User: The target is a PemK/MazF family toxin of a type II toxin-antitoxin system, from Agaricineae.

Its sequence: MDATHLSQVRIGYVMMAKPKHFEPRPPNSTTIGQHPVVVLTGPDADGKVRVASMSHRHPDNPPQRAASYYNLPVDPVKGEGTISIGTPKIIHFSLLKPTNPQTMMSGQDFARLKADILQHHPGCL

The starting 63-residue minibinder: SFAAYSLNSPFGYPSEEEERRIVAELRRIAKERGLGAEDLRRFIEAEGLSDTYDDEDIAEMAA

A model of the two together, with the target as the first chain:
């Protein structure tokens, strides 16, 4: 797997991340697969970005909001996914991978997402 | 065949349960065919799964 270039990591984009790479590292780091995240910040001096995780089933990092609330796409077979508006996860930008197709939130929807996160966790961004 | 999975899709990605099944199948294939990490990596590349499973994942599945 090739490292992601900095130019591929963009605020407001949906990208793929492995939960084993999140800080804090999840317990039972046996989670091998990938999950989409929304990139909330650009990289800091250590290359770390903050992200909001998405899931189809399990509410990890509550509270959660339906993906359609922010006009994120819904797969007709898999059904409604959720996005966390809880404490953002931290991950190094080089560990994020692009989605296919590439997906970006509108500026308005992204602003709503950030506002919701900050309402629950002031100062977390 | 794994070719139909949309592992990099922002909305069609597998659920946690589906991901566990995919990983279990990859482990089963490695065990049944006696694949070490290098051979499992080649299998994963041939199946179009390289964007999803990194070398650490592959080593774990082939262990």
């Amino acid at each position: 797997m090739d490292a992601t270039h900095l130019s591929q990591v963009r605020i407001g984009y949906v990208m793929m991340a492995k939960p084993k790479h999140f800080e804090p590292r999840p317990p039972n780091s046996t989670t091998i697969g990938q999950h989409p995240v929304v990139v909330l910040t650009g990289p800091d001096a250590d290359g770390k970005v903050r992200v909001a995780s998405m899931s189809h089933r399990h509410p990890d990092n509550p509270p959660q909001r339906a993906a359609s609330y922010y006009n994120l796409p819904v797969d007709p077979v898999k059904g409604e996914g959720t996005i966390s508006i809880g404490t953002p996860k931290i991950i190094h930008f080089s560990l994020l991978k692009p989605t296919n197709p590439q997906t970006m939130m509108s500026g308005q929807d992204f602003a709503r997402l950030k506002a919701d996160i900050l309402q629950h966790h002031p100062g977390c961004l | 065949s794994f070719a139909a999975y949309s592992l990099n899709s922002p909305f069609g990605y597998p659920s946690e349960e589906e991901e566990r099944r995919i990983v279990a199948e990859l482990r089963r294939i490695a065990k049944e065919r006696g694949l070490g990490a290098e051979d499992l990596r080649r299998f994963i590349e041939a199946e179009g799964l390289s964007d999803t499973y990194d070398d650490e994942d592959i080593a774990e599945m082939a262990a």

What is the site like?

Advisor: It is mostly loops and strands. The target offers nonpolar surface at Ile32, Pro36 and Pro73, while its Lys18, Lys20, Arg57 and Lys78 pair with acidic binder residues. All structures and outcomes here are computed predictions, not measurements.

User: Is binding preserved, improved or reduced by the binder mutations Phe11 to Asn and Asp51 to Pro?

Advisor: Roughly preserved, in the prediction. Loop residue 11 stays against target Pro73 and trades a hydrogen bond with target His56 for one with Val74. Binder position 51 only grazes the target either way. The starting design remains the parent sequence, the best so far, on which each round builds.

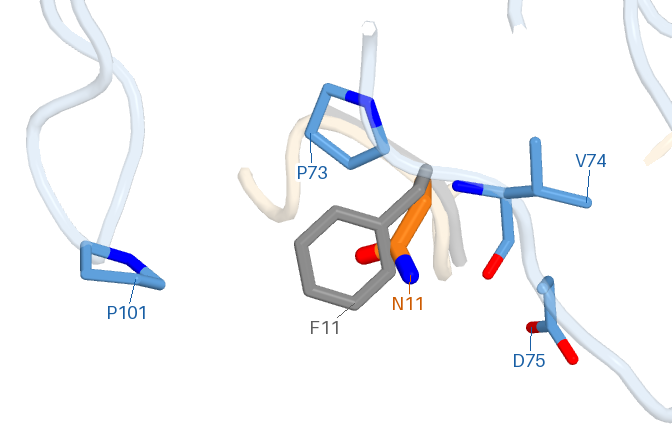
Phe11 to Asn near target Pro73 and Val74, with the old side chain gray, the new one orange and target residues blue. The close-ups each come from a single predicted structure, whose polar contacts are dashed; the text goes by what most predictions agree on, which may be fewer bonds.

User: Which way do Glu19 to Asp and Asp51 to Gln shift affinity?

Advisor: Upward, as predicted here, so both enter the parent sequence. In the binder's first helix, Glu19 merely rests on target Gly33, whereas the shorter Asp hydrogen-bonds to the backbone there and at Ile32. Gln51 adds hydrogen bonds with target Gln34 and Asn100, and the pose shifts. Either mutation could be responsible.

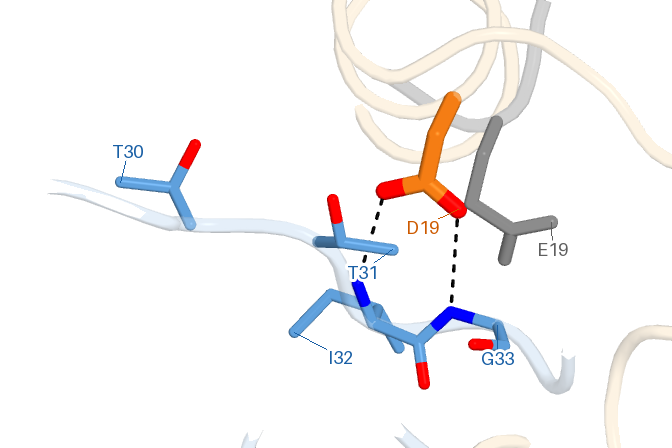
Glu19 to Asp beside target Ile32 and Gly33.

User: Sort Leu7 to Met with Phe11 to Ile: stronger, weaker or no change?

Advisor: Predicted weaker. In the parent sequence, Leu7 has no stable contact, while Phe11 lies against target Val14, Pro36, Met54 and Pro73. Branched Ile may fit that nonpolar patch poorly, but the variant cannot be placed reliably.

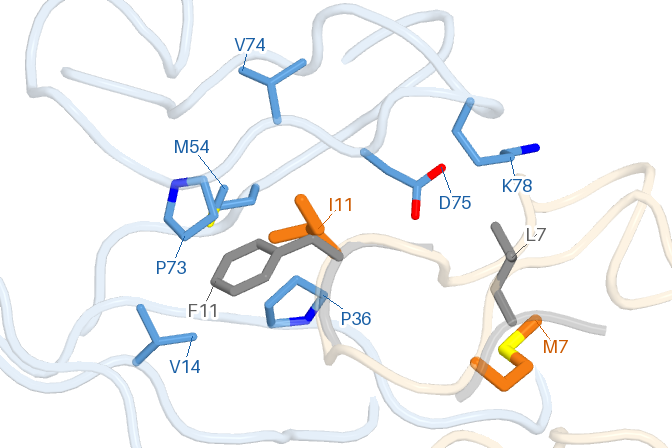
Phe11 to Ile and Leu7 to Met, with target Val14, Pro36 and Pro73.

User: Do Phe11 to Tyr and Glu18 to Thr make a better or worse binder?

Advisor: A worse one, as modelled, in a different pose. Tyr11 keeps much of the ring's packing, but Thr18 loses the salt bridge to target Lys78, a plausible cost of removing the charge.

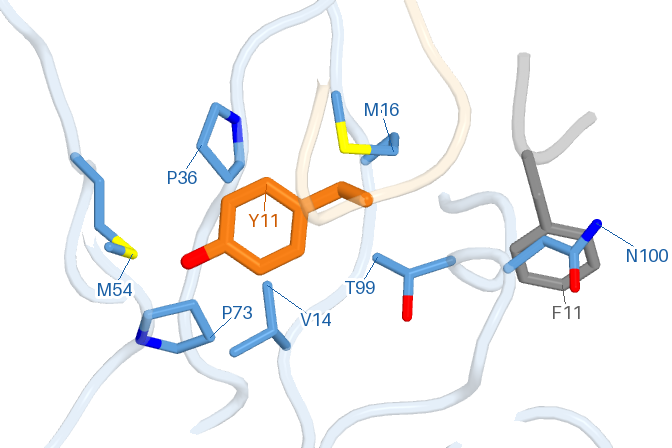
Phe11 to Tyr near target Pro73 and Asn100, with the old binder laid onto the new pose.

User: Do Phe11 to Trp and Asp19 to Phe hurt binding?

Advisor: Yes, predicted binding suffers greatly, and no dependable pose emerges. Phe cannot make Asp19's side-chain hydrogen bonds to the target backbone, and Trp may be too bulky for Phe11's place.

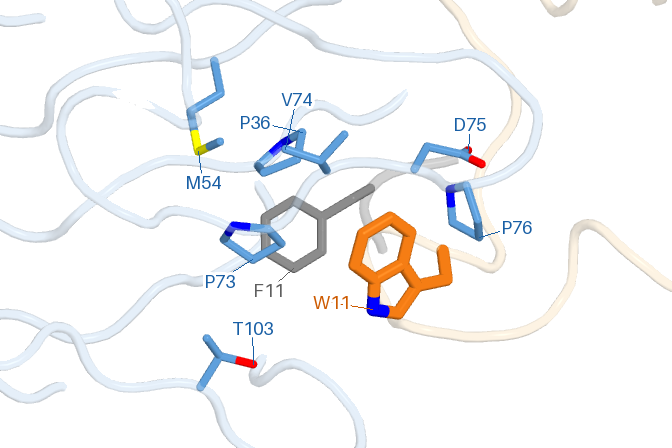
Phe11 to Trp near target Pro36, Met54 and Pro73.

User: Is binding preserved, improved or reduced after Leu7 to Tyr and Glu18 to Lys?

Advisor: Sharply reduced, by prediction. The binder's Glu18 pairs with target Lys78, so reversing its charge may cause repulsion, though the variant's placement is too uncertain to confirm that.

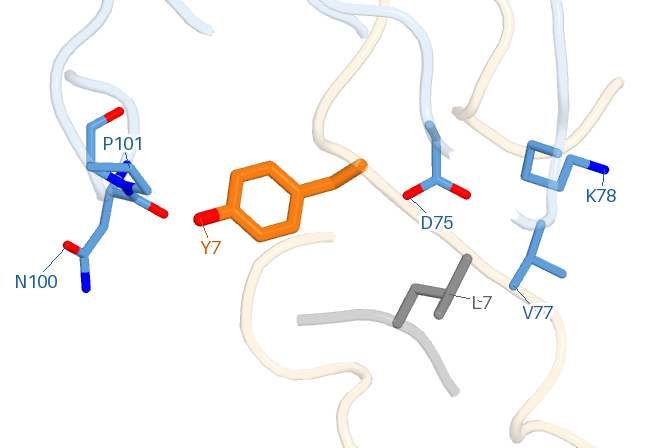
Leu7 to Tyr near target Asp75 and Lys78, with the variant laid onto the earlier pose.

User: In which direction do Glu16 to Tyr and Val23 to Ser move affinity?

Advisor: Predicted affinity rises greatly, and both join the parent sequence. Glu16 hardly reaches the target, but Tyr16 settles against its Pro19, Ile32, His35 and Asp60, probably burying more surface. Along the same helix, Ser23 exchanges valine's contact with target Ile32 for a hydrogen bond to the Thr31 backbone. Binder Asp19 also gains a bond to target His35. The two mutations share the credit.

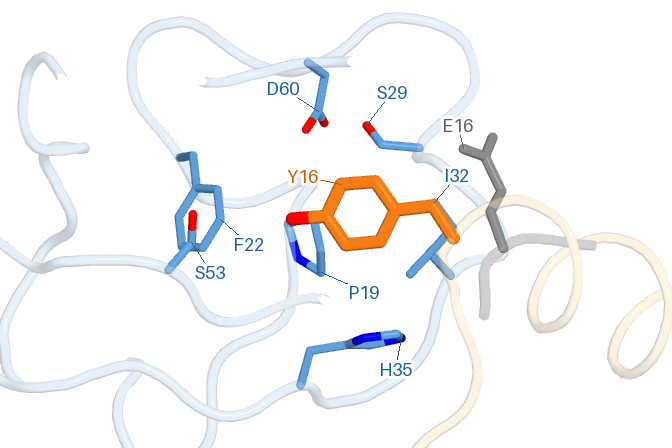
Glu16 to Tyr among target Pro19, Ile32, His35 and Asp60.

User: Where do Ser6 to Gly and Thr52 to Leu fall: stronger, weaker or no change?

Advisor: No real predicted change, so neither is kept. Gly6 gives up a hydrogen bond to target Asp75. Loop residue 52 bonds to target Gln34 backbone to backbone, which Leu preserves.

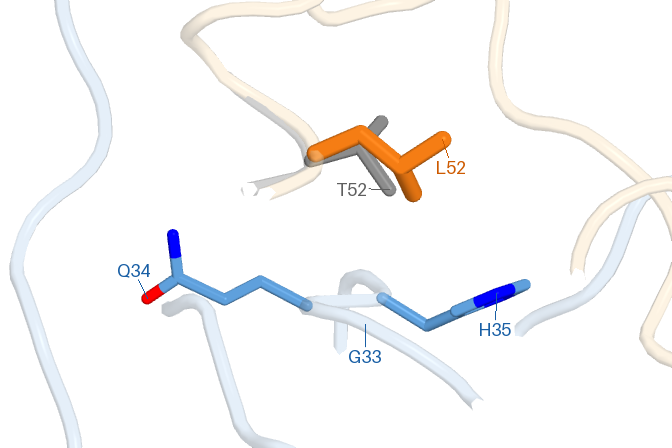
Thr52 to Leu beside target Gly33 and Gln34.

User: Is the binder better or worse with Ala4 to Lys and Glu56 to Pro?

Advisor: Far worse, as computed. Binder position 4 stays marginal, while Pro56 loses the salt bridge to target Lys18. Proline may also disturb the binder's third helix, where it sits.

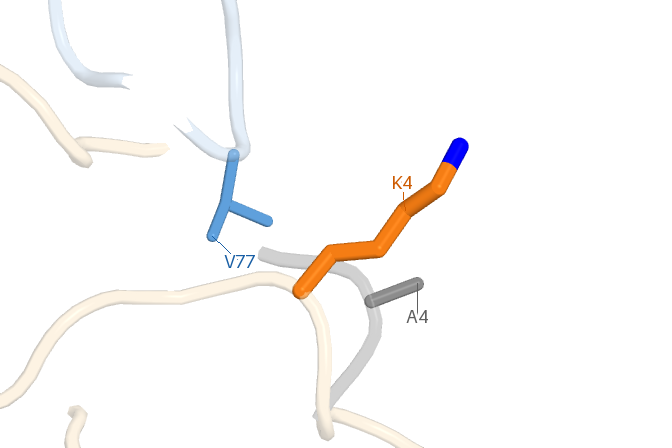
Ala4 to Lys near target Val77.

User: Does Pro10 to Ala with Asp19 to Thr hurt?

Advisor: Yes, a large loss is predicted, with a different pose. Ala10 leaves target Thr99, and Thr19 lacks aspartate's hydrogen bonds to target Gly33 and His35. Removing proline may also loosen the binder's loop.

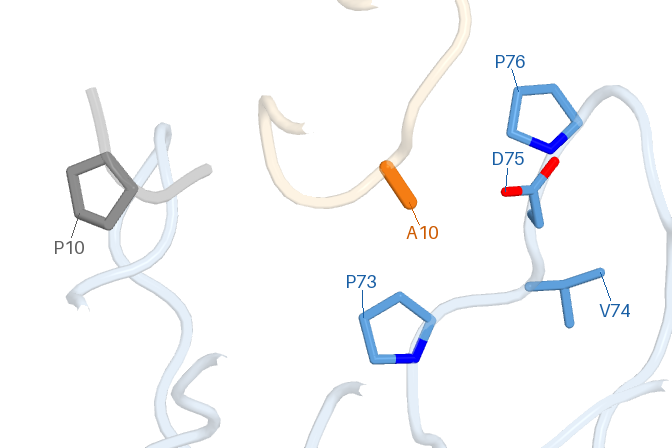
Pro10 to Ala near target Pro73 and Asp75, with the old binder laid onto the new pose.

User: Do Tyr13 to Leu and Glu56 to Asp preserve, improve or reduce binding?

Advisor: They reduce predicted binding and shift the pose. The loop's Tyr13 spans target His35, Pro36, Met54, Ser55 and His56, whereas Leu reaches only target Met16. Asp56 keeps its charge but seems too short to bridge to target Lys18.

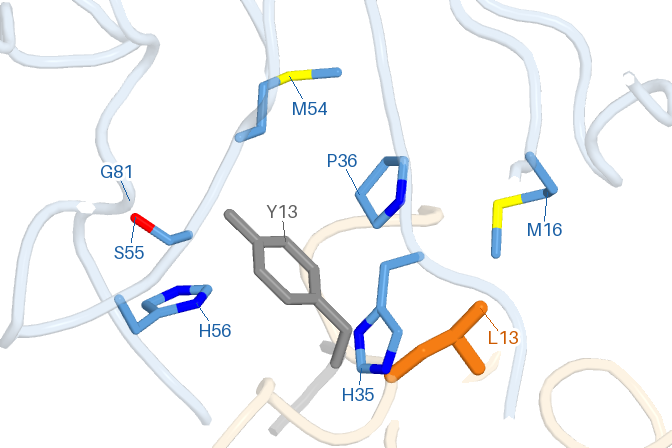
Tyr13 to Leu among target Met16, Pro36, Ser55 and His56.

User: Which way does affinity go with Asp19 to Asn and Ala24 to Glu?

Advisor: Steeply downward in the prediction, with no trustworthy pose. Binder Ala24 has no lasting contact to lose. Neutral Asn may replace Asp poorly beside target Gly33 and His35, although Glu24 could also contribute.

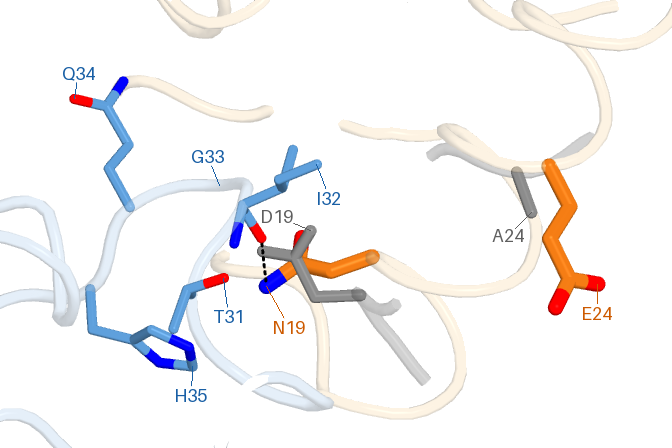
Asp19 to Asn and Ala24 to Glu, with target Ile32, Gly33 and His35.

User: Classify Asp19 to Thr with Thr52 to Tyr: stronger, weaker or unchanged?

Advisor: Much weaker, as modelled, and the placement is unresolved. Thr19 may again forfeit aspartate's hydrogen bonds, while Tyr52 might crowd target Gly33 and Gln34.

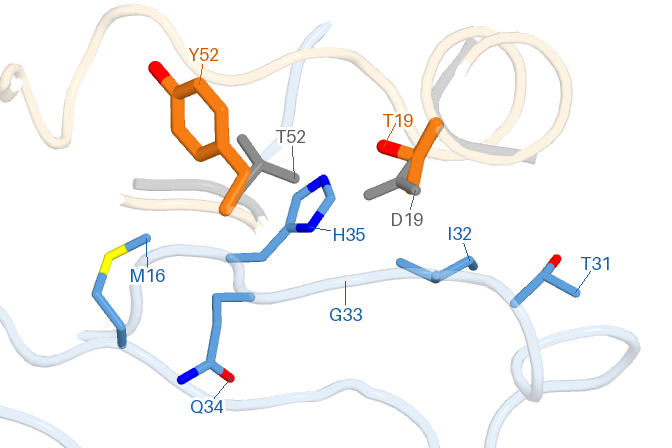
Asp19 to Thr and Thr52 to Tyr, with target Gly33, Gln34 and His35.

User: Would Ser15 to Ala and Thr52 to Gln give a better or worse binder?

Advisor: A far worse one is predicted. Ala15 loses serine's contact with target Arg57. Gln52 bonds with target Lys18 and Gln34 but no longer rests on Gly33. These modest changes don't readily explain so large a drop.

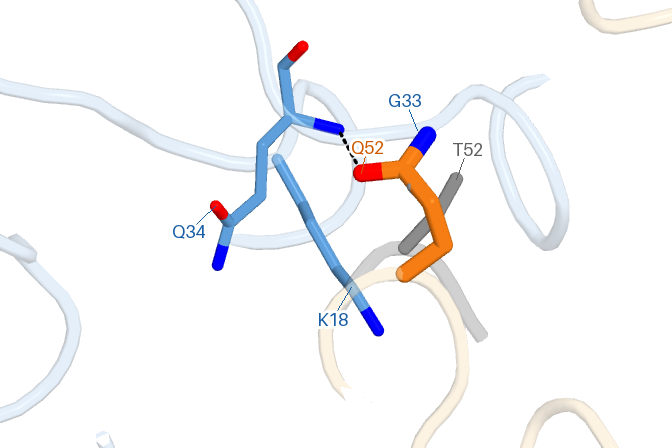
Thr52 to Gln near target Lys18 and Gln34, with the old binder laid onto the new pose.

User: Is binding hurt by Tyr16 to Asn and Glu18 to Trp?

Advisor: Yes, severely, by prediction. Without a reliable pose the cause is inferred: small Asn probably cannot cover target Pro19 and His35 as the ring does, and Trp cannot form salt bridges with target Arg57 and Lys78.

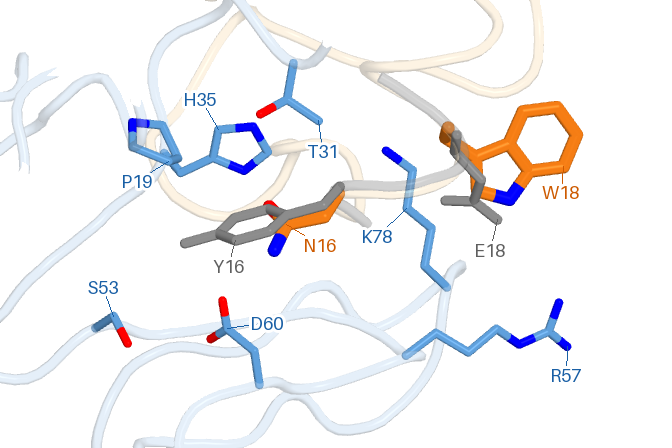
Tyr16 to Asn and Glu18 to Trp, with target Pro19, His35, Arg57 and Lys78.

User: With Tyr16 to Phe and Asp57 to Asn, is binding preserved, improved or reduced?

Advisor: Reduced, as computed. Phe16 retains the ring's contacts and adds target Pro26, while Asn57, in the third helix, loses the salt bridge to target Lys18. That points toward the lost charge, without excluding a role for tyrosine's hydroxyl.

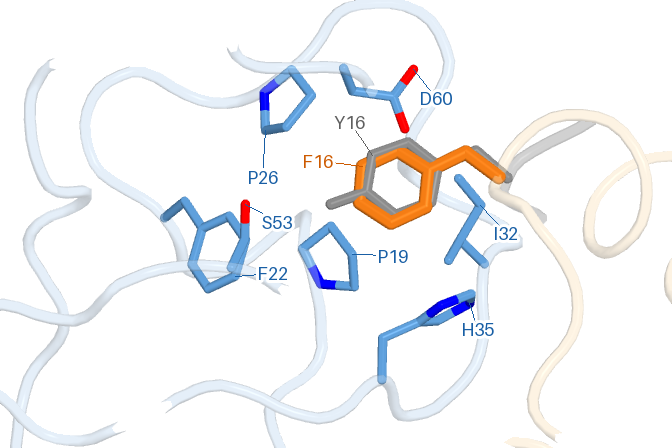
Tyr16 to Phe among target Pro19, Pro26, Ile32 and His35.

User: Predict how Phe11 to Met and Asp54 to Ser shift affinity.

Advisor: It is expected to fall sharply. The pose shifts, and Met11 leaves target Val14 and Met54 for Val74 and Asp75. In the binder's later loop, Ser54 loses salt bridges to target Lys18 and Lys97, again suggesting that this basic patch needs acidic partners.

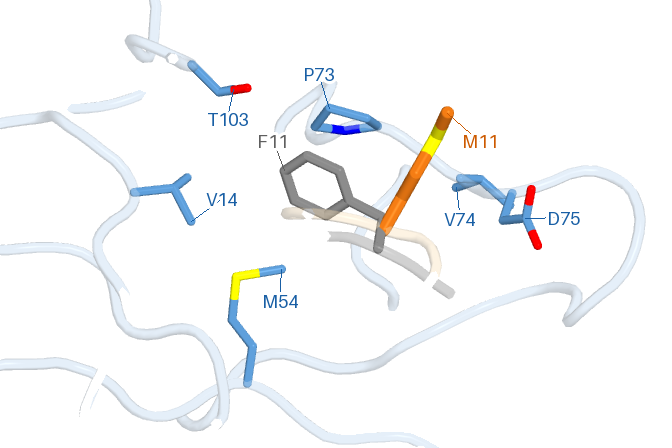
Phe11 to Met near target Val14, Met54 and Pro73.

User: Do Asp19 to Glu and Arg27 to Lys leave a better or worse binder?

Advisor: Far worse in the prediction, despite conserved charges. Glu19 still bonds to target Gly33 and His35, but Lys27 largely loses arginine's contact with target Thr31, and binder Pro14 and Ser23 lose hydrogen bonds. The longer acid may displace its neighbours, though the contacts explain the drop only partly.

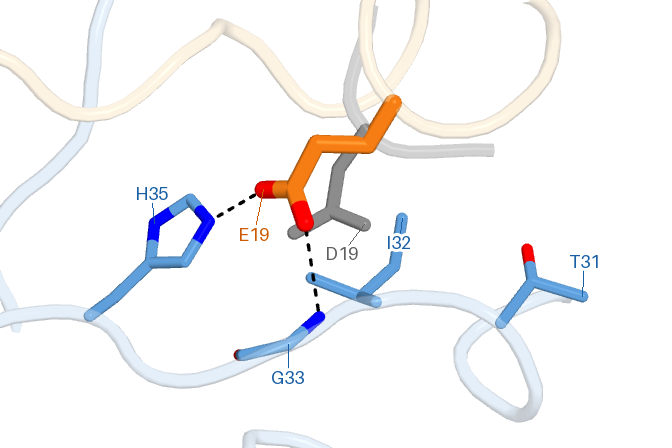
Asp19 to Glu beside target Ile32, Gly33 and His35.

User: Do Ser6 to Gly and Gly12 to Ala hurt binding?

Advisor: No, they are predicted to help, and both enter the parent sequence. Gly6 drops the bond to target Asp75, but Ala12's methyl lets the loop rest against target Asp75 and Lys78, which glycine only skims. Gly6 brings no gain when paired with Leu52, so Ala12 seems the likelier contributor, though it is never tried alone.

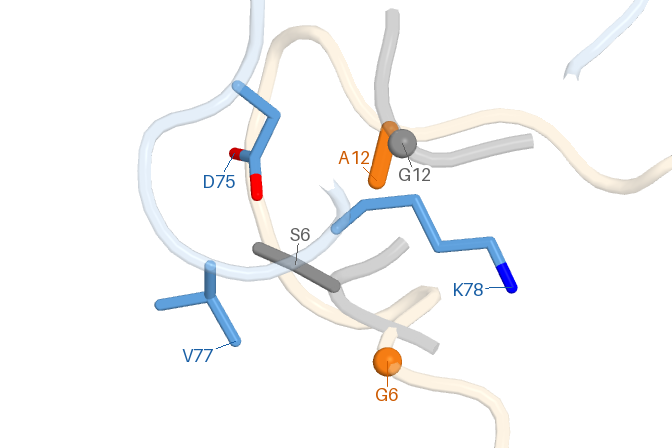
Gly12 to Ala and Ser6 to Gly, with target Asp75, Val77 and Lys78.

User: Which design is best overall, and what does this target want?

Advisor: The best carries Ser6 to Gly, Gly12 to Ala, Glu16 to Tyr, Glu19 to Asp, Val23 to Ser and Asp51 to Gln. Its interface is confidently modelled, and its predicted binding far exceeds the starting design's.

Its sequence: SFAAYGLNSPFAYPSYEEDRRISAELRRIAKERGLGAEDLRRFIEAEGLSQTYDDEDIAEMAA

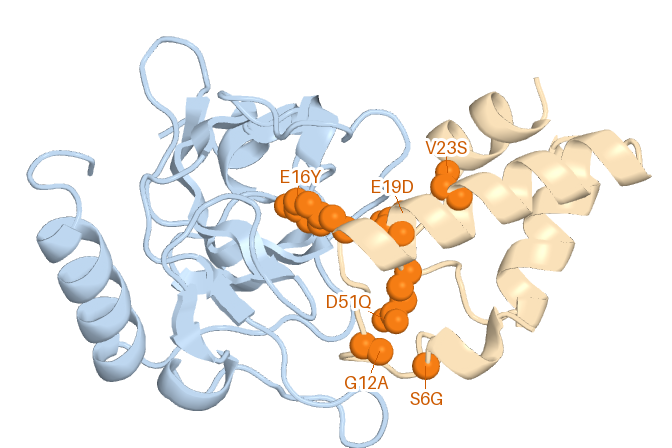
The whole final complex, with the target pale blue, the binder pale orange and side chains that differ from the start as orange spheres.

The predictions favor aromatic rings at three binder positions: Phe11 against target Pro73, Tyr13 against target Pro36 and His56, and Tyr16 against target Pro19, Ile32 and His35. They favor small residues where the chains come close: Ala12 by target Asp75 and Lys78, Asp19 bonding to target Gly33 and His35, and Ser23 bonding to target Thr31. Binder Gln51 and Thr52 hold target Gln34 through their backbones. Acids complete the interface, with Glu18 facing target Lys78, Glu60 facing target Lys20, and the binder's Asp54, Glu56 and Asp57 around target Lys18.

Because mutations come in pairs, individual preferences remain inferences. Still, the predictions disfavor removing the acids that face target Lys18 and Lys78, replacing the rings at binder positions 13 and 16 with smaller side chains, or putting Ile, Met, Tyr or Trp at position 11. Above all, they favor keeping binder Asp19, since every variant that replaces it, even with Asn or Glu, fares far worse.